# Mutating a minibinder against a Rho-GAP domain-containing protein

The target is a Rho-GAP domain-containing protein from Endopterygota.

Target sequence: MLVNRESKTGGVPGGVATGLVASSQHNIPIIIRRCVEEVERRGLDIIGLYRLCGSATKKRILREAFERNSRSVDLSPDNVPDINVITGVLKDYLRELPEPLFTKCLYQMMVDALGVCLPDDPEGNAKLMFSILDCLPRINRATLIFLMDHLALVVSASDRNKMSAQNLATALAPPLMLQTSDSITPTTATKSHDIDYQQPISVLKYLLQIWPTPKHHHSGNV

Starting binder: LFSDDDDDSEEVELLRQVVNNGDDEYLEYARKYLKKNAKKFSSGKKLDVIKIFHEYEEKKAKQ

Modelled complex:
Amino acid sequence: MLVNRESKTGGVPGGVATGLVASSQHNIPIIIRRCVEEVERRGLDIIGLYRLCGSATKKRILREAFERNSRSVDLSPDNVPDINVITGVLKDYLRELPEPLFTKCLYQMMVDALGVCLPDDPEGNAKLMFSILDCLPRINRATLIFLMDHLALVVSASDRNKMSAQNLATALAPPLMLQTSDSITPTTATKSHDIDYQQPISVLKYLLQIWPTPKHHHSGNV
Amino acid sequence: LFSDDDDDSEEVELLRQVVNNGDDEYLEYARKYLKKNAKKFSSGKKLDVIKIFHEYEEKKAKQ
């Protein structure tokens, strides 16, 4: 079983400003780091990243490998040819966390903030959203910034991978923001198979739209 | 005595009292008020009010 022990670390001082690359990479769960790094290594122009499904059997095998020894897992194309197995394992890990990475508190604060955004004040809107991120516990914030930097890169290649902010938010907002029990019953949808995830999708989509593109930070831009 | 009051600060403190002394219905009133009057609030004051909502929700979750 892949389990995130968020209390494992002794908390790193959070010097992270909104939208900047986090320096507290020591606290990022190894499965998240390694999966993200492999996706970026194979290239972000792969059609349907995070949207398409990999084999359930191969995901289970890969998950079990991470549980045995997370450092030694072989993510090479020879061992895991289908990138959708790797993104699938990452999504399952996020879904299975005891509490969503965003936390219930931050998710609700973001929903409230979206409700008070002004169309004619995009700078004030973004400032509000990034100030809310500063309220996260340090380990959640470092992990979230690492993921958001990655997802912003995926969106920046949307012309090639066909993953717009909307498409990516649809695939990833539920595992990032909702507990499994909340996902089943967060709305009294007309039928249990018609759950409305519009709120979490809107939050993640907006964050992706305002997120600084890491290309500026990685290229040494002054 | 009312000294050093700002119109913006008074509205934040009014919403704090409404939320802290009420129930879920009062919280919903405060959420709607902030949304309807968002232009009156700077980003910093919007954050202050949203934190008030969060504090209420945390107290409720402990029960």
């Amino acid at each position: 079983m892949l389990v995130n022990r968020e209390s494992k670390t002794g908390g790193v001082p959070g010097g992270v400003a909104t939208g900047l690359v986090a320096s507290s990479q020591h606290n990022i769960p190894i499965i998240i780091r390694r999966c993200v790094e492999e996706v970026e290594r194979r290239g972000l122009d792969i059609i349907g990243l995070y949207r398409l499904c990999g084999s359930a059997t191969k995901k289970r095998i890969l998950r079990e490998a991470f549980e045995r020894n997370s450092r030694s897992v072989d993510l090479s194309p020879d061992n895991v040819p289908d990138i959708n197995v790797i993104t699938g394992v990452l999504k399952d890990y996020l879904r299975e966390l005891p509490e969503p990475l965003f936390t219930k508190c931050l998710y609700q604060m973001m929903v409230d903030a979206l409700g008070v955004c002004l169309p004619d004040d995009p700078e004030g809107n973004a400032k509000l959203m990034f100030s809310i991120l500063d309220c996260l516990p340090r380990i959640n914030r470092a992990t979230l910034i690492f993921l958001m930097d990655h997802l912003a890169l995926v969106v920046s290649a949307s012309d090639r991978n066909k993953m717009s902010a909307q498409n990516l938010a649809t695939a990833l907002a539920p595992p990032l923001m909702l507990q499994t029990s909340d996902s089943i019953t967060p709305t009294t949808a007309t039928k249990s198979h018609d759950i409305d995830y519009q709120q979490p999708i809107s939050v993640l989509k907006y964050l992706l739209q305002i997120w600084p593109t890491p290309k500026h930070h990685h290229s040494g831009n002054v | 005595l009312f000294s050093d009051d700002d119109d913006d600060s008074e509205e934040v403190e009014l919403l704090r009292q409404v939320v802290n002394n009420g129930d879920d219905e009062y919280l919903e009133y405060a959420r709607k008020y902030l949304k309807k009057n968002a232009k009156k609030f700077s980003s910093g004051k919007k954050l202050d009010v949203i934190k008030i909502f969060h504090e209420y929700e945390e107290k409720k979750a402990k029960q």

All structures and binding effects here are computed, not measured.

## Helices 2 and 3 against the target

The first design mutates K to F at position 35, in binder helix 2, which presumably makes it an inferior binder to the start. The lysine rests against target G115. The mutant cannot be placed reliably, so what the ring does is unclear.

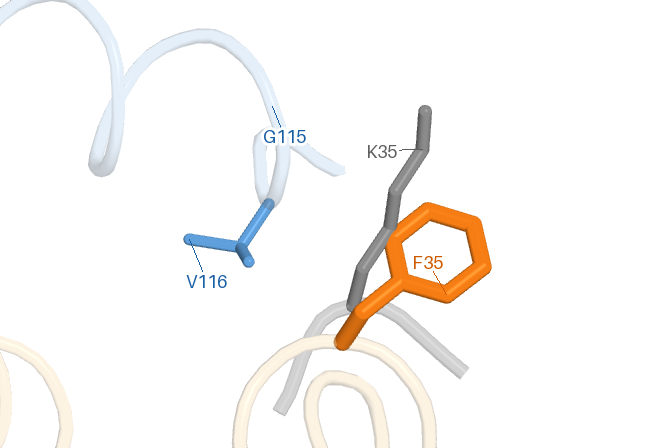
K to F at position 35 near target G115 and V116, with the old side chain gray, the new one orange and target residues blue. Here and below, any dashes link polar atoms that lie close in one sampled model; the discussion ignores those that don't recur across predictions.

For R to H at position 31, K to I at 46 and L to V at 47, predicted binding is far lower. In the start, R31 forms a salt bridge with target D112. On helix 3, K46 hydrogen-bonds to the backbone of target V116, and both K46 and L47 touch target L128. No dependable structure emerges, but mostly neutral histidine and nonpolar isoleucine probably forfeit both polar links.

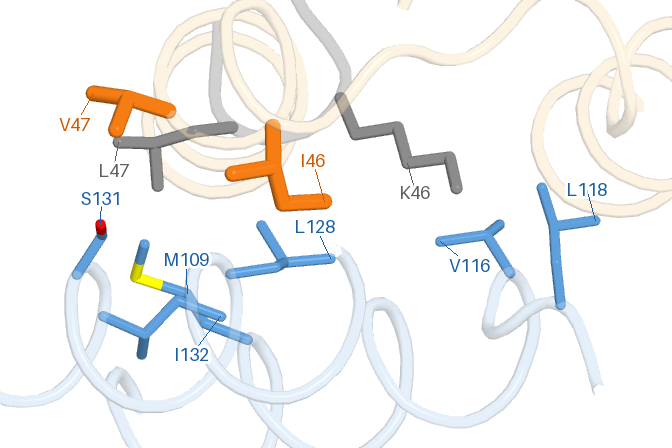
K to I at 46 and L to V at 47, overlaid on the earlier pose near target V116, L118 and L128.

Let's talk about H to A at position 54, in helix 3. It is predicted to help binding greatly. Histidine touches target C105 and M109, while alanine keeps only M109. A large gain from less contact suggests that the bulky, polar ring fits poorly beside these sulfur-containing side chains. This design becomes the running best.

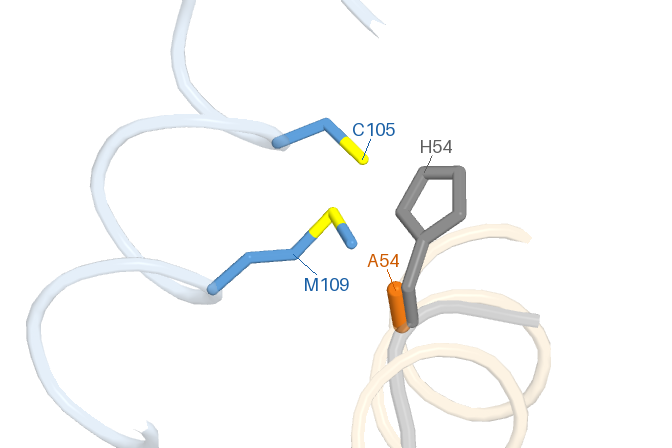
H to A at 54 beside target C105 and M109.

Mutating R to K at position 31, L to Q at 34 and F to Y at 53 is expected to weaken the complex severely. Beforehand, R31 pairs with target D112, F53 grazes it, and L34 lies against target V116. The new arrangement is uncertain. Lysine may reach the aspartate less well, and polar glutamine may suit valine poorly, but no mutation can be singled out.

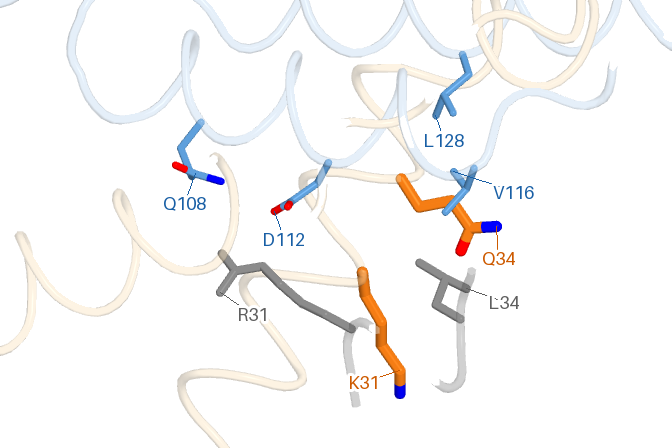
L to Q at 34 and R to K at 31, overlaid on the earlier pose near target D112 and V116.

## Around target V116 and M109

The complex bearing K to L at position 46 is likely far looser than with the running best. Lysine does two jobs here: it lies against target V116 and L128, and it donates a hydrogen bond to the V116 backbone. The mutant has no trustworthy pose, but leucine's side chain could at most do the first.

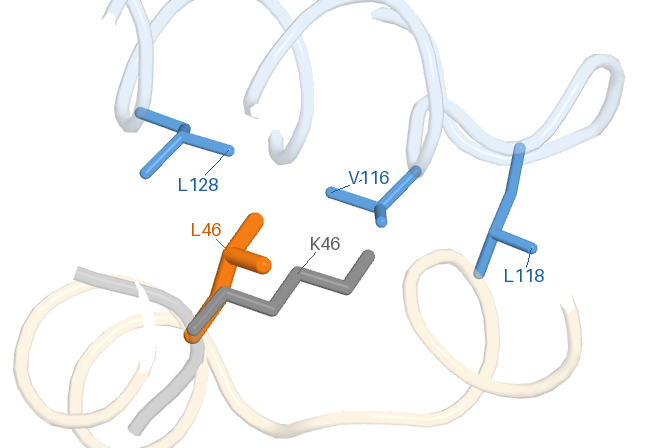
K to L at 46, overlaid on the earlier pose near target V116, L118 and L128.

With K to W at position 46, the modelled grip is also far looser, and the placement is again unresolved. Tryptophan can donate a hydrogen bond, but its rigid ring probably cannot follow lysine's slender path to the target backbone.

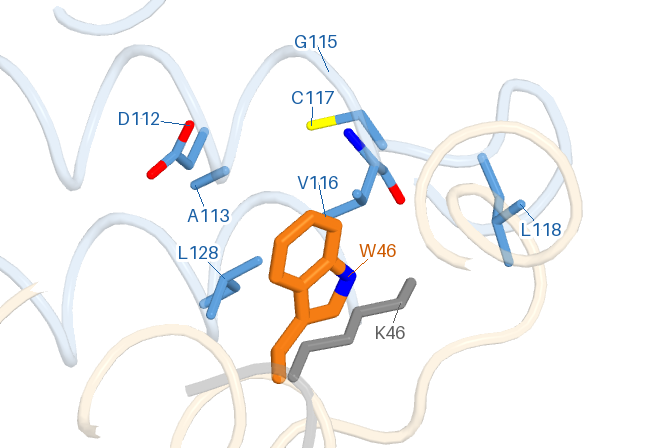
K to W at 46, overlaid on the earlier pose near target V116, C117 and L128.

Mutating K to R at position 35 and K to L at 51 presumably makes the binder superior to the running best. K35 only skims target G115 and V116 in that design, whereas arginine settles against G115. On helix 3, K51 brushes target M109 and C135, whereas leucine packs against M109, a natural hydrophobic partner.

Elsewhere, binder S43 trades its hydrogen bond to target G124 for simple packing, and binder L47 loses a contact with target I132. Either mutation could supply the gain, and both carry forward.

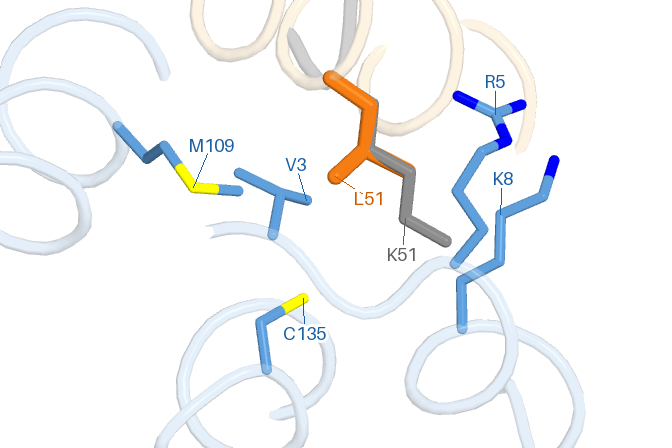
K to L at 51 near target M109 and C135, with the old binder overlaid on the new pose.

For L to V at position 34 with A to M at 38, computed binding is much lower. Both original helix 2 residues sit against target V116. With no convincing pose to inspect, one can only infer that valine leaves a gap, methionine crowds the site, or both.

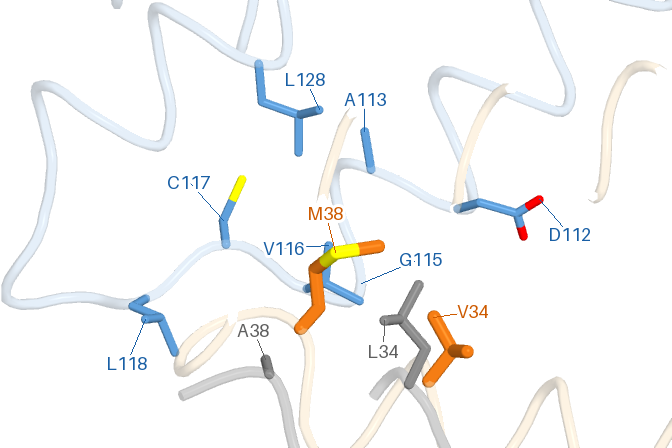
A to M at 38 and L to V at 34, overlaid on the earlier pose near target V116 and L118.

## The rim of the interface and beyond

Now take L to E at position 14, Y to A at 26 and K to R at 59, one in each helix. Together they are predicted to help binding. None holds a lasting target contact before or after, although binder S43 regains its hydrogen bond to the backbone of target G124. The effect may be indirect, and the contacts don't reveal its source. All three join the running best.

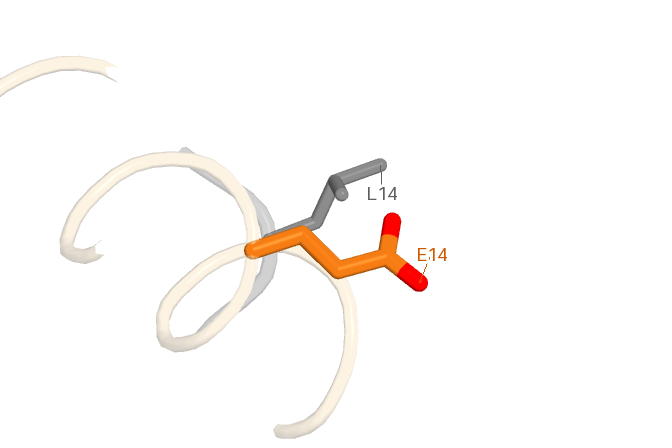
L to E at 14, with no target residue close enough to draw.

Mutating I to V at position 52 and F to Y at 53, in helix 3, is expected to weaken the complex. Position 52 has no stable target contact either way. Tyrosine presses against target D112, which phenylalanine only grazes, but binder I50 loses touch with target L128. A contact at the rim may therefore come at the expense of more useful hydrophobic packing.

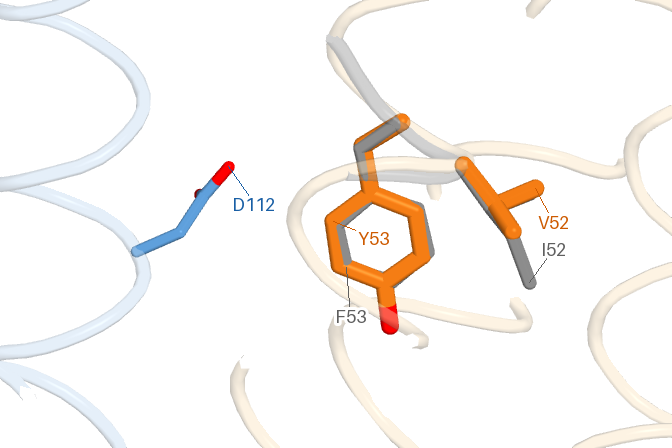
F to Y at 53 and I to V at 52, with target D112.

## The patch from target M109 to L128

With R to Q at position 35, A to V at 38 and K to E at 46, the predicted grip is much looser than before. All three original residues touch target V116, and R35 also meets target G115. The mutant's contacts cannot be assigned. Negatively charged glutamate cannot replace lysine as a hydrogen bond donor, a plausible cause, though the other mutations may contribute.

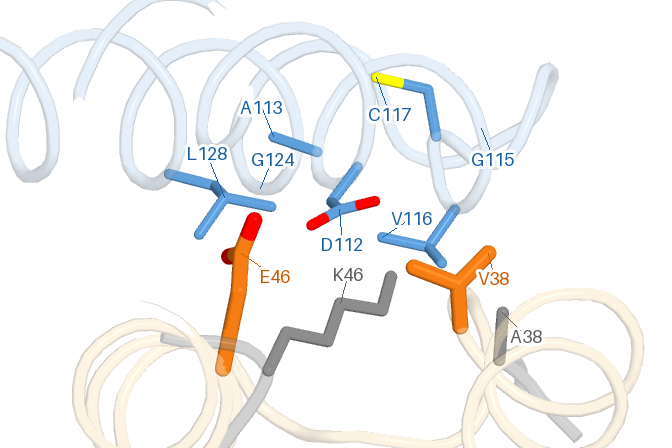
K to E at 46 and A to V at 38, overlaid on the earlier pose near target V116 and L128.

With I to A at position 50 and L to F at 51, the binder's hold is likely far looser. I50 nestles among target M109, D112, A113 and L128, and L51 adds to the packing against M109. No clear binding mode is found. Alanine probably leaves that central space underfilled, and phenylalanine may be too bulky next door.

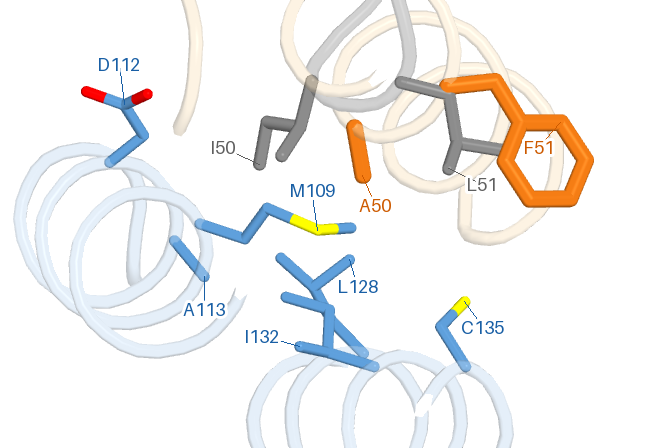
L to F at 51 and I to A at 50, overlaid on the earlier pose near target M109, A113 and L128.

Mutating K to R at position 46, L to E at 47 and L to I at 51 presumably gives a binder inferior to the running best. Arginine keeps the hydrogen bond and packing with target V116 but exchanges target L128 for L118. Glutamate still touches L128, putting a charge beside a hydrophobic residue. Isoleucine only brushes target M109 and C135, and binder S43 loses its bond to target G124.

The drop is smaller than in the other designs that replace K46. That fits an important role for the V116 hydrogen bond, without isolating it.

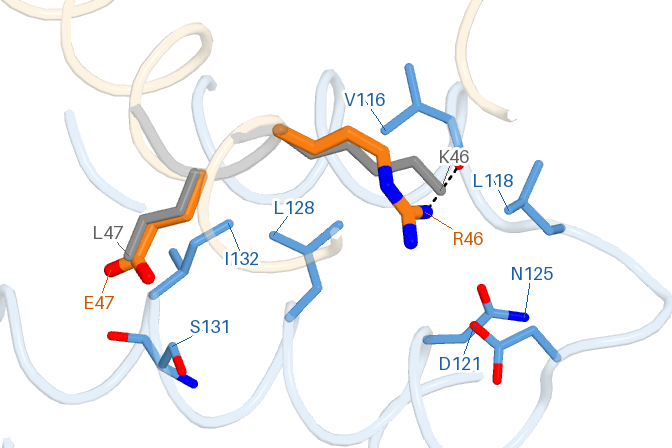
K to R at 46 and L to E at 47 near target V116, L118 and L128.

For I to N at position 50, predicted binding is far lower. Asparagine is not much smaller than isoleucine, but its amide probably suits the nonpolar surface of target M109, A113 and L128 poorly. There is no reliable pose to confirm this.

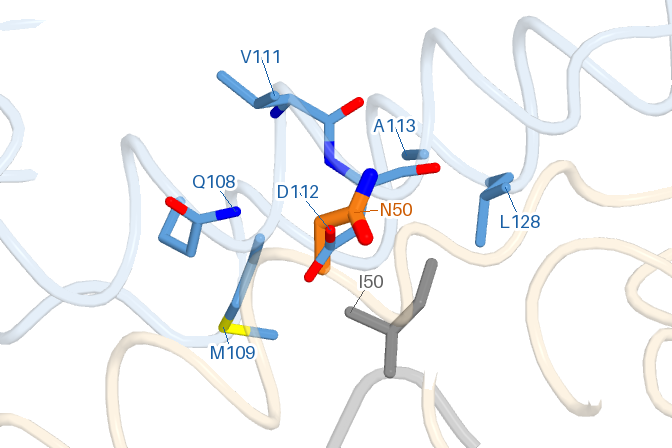
I to N at 50, overlaid on the earlier pose near target M109, D112, A113 and L128.

Consider L to M at position 51. It leaves modelled binding about the same. Both side chains lie against target M109, suggesting that either hydrophobic residue will serve. The running best keeps leucine.

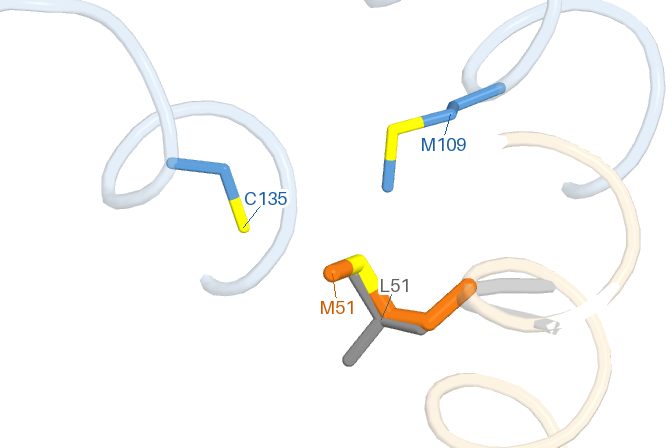
L to M at 51 beside target M109 and C135.

## The whole interface

The best design overall is predicted to bind far better than the start. It carries L to E at position 14, Y to A at 26, K to R at 35, K to L at 51, H to A at 54 and K to R at 59.

Final binder: LFSDDDDDSEEVEELRQVVNNGDDEALEYARKYLRKNAKKFSSGKKLDVILIFAEYEERKAKQ

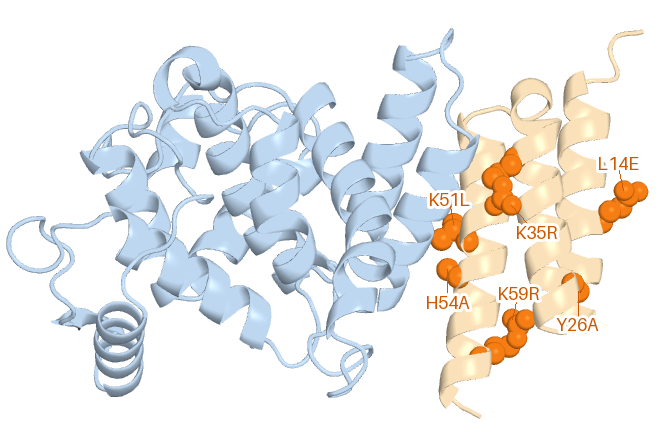
The final complex, with the target pale blue, the binder pale orange and side chains that differ from the start as orange spheres.

The predictions favor hydrophobic packing held in place by a few polar links. On binder helix 3, that means isoleucine at 50, leucine at 47 against target L128, and leucine or methionine at 51 plus a small alanine at 54 against target M109. Binder K46 and S43 hydrogen-bond to the target backbone. On helix 2, the favored design keeps R31 paired with target D112, L34, R35 and A38 around target V116, and K39 against target L118.

The clearest things the predictions disfavor are leucine or tryptophan at 46, polar asparagine at 50, histidine at 54 and phenylalanine at 35. Changing the size or polarity of 34 and 38 also looks risky, though that evidence comes only from combined mutations.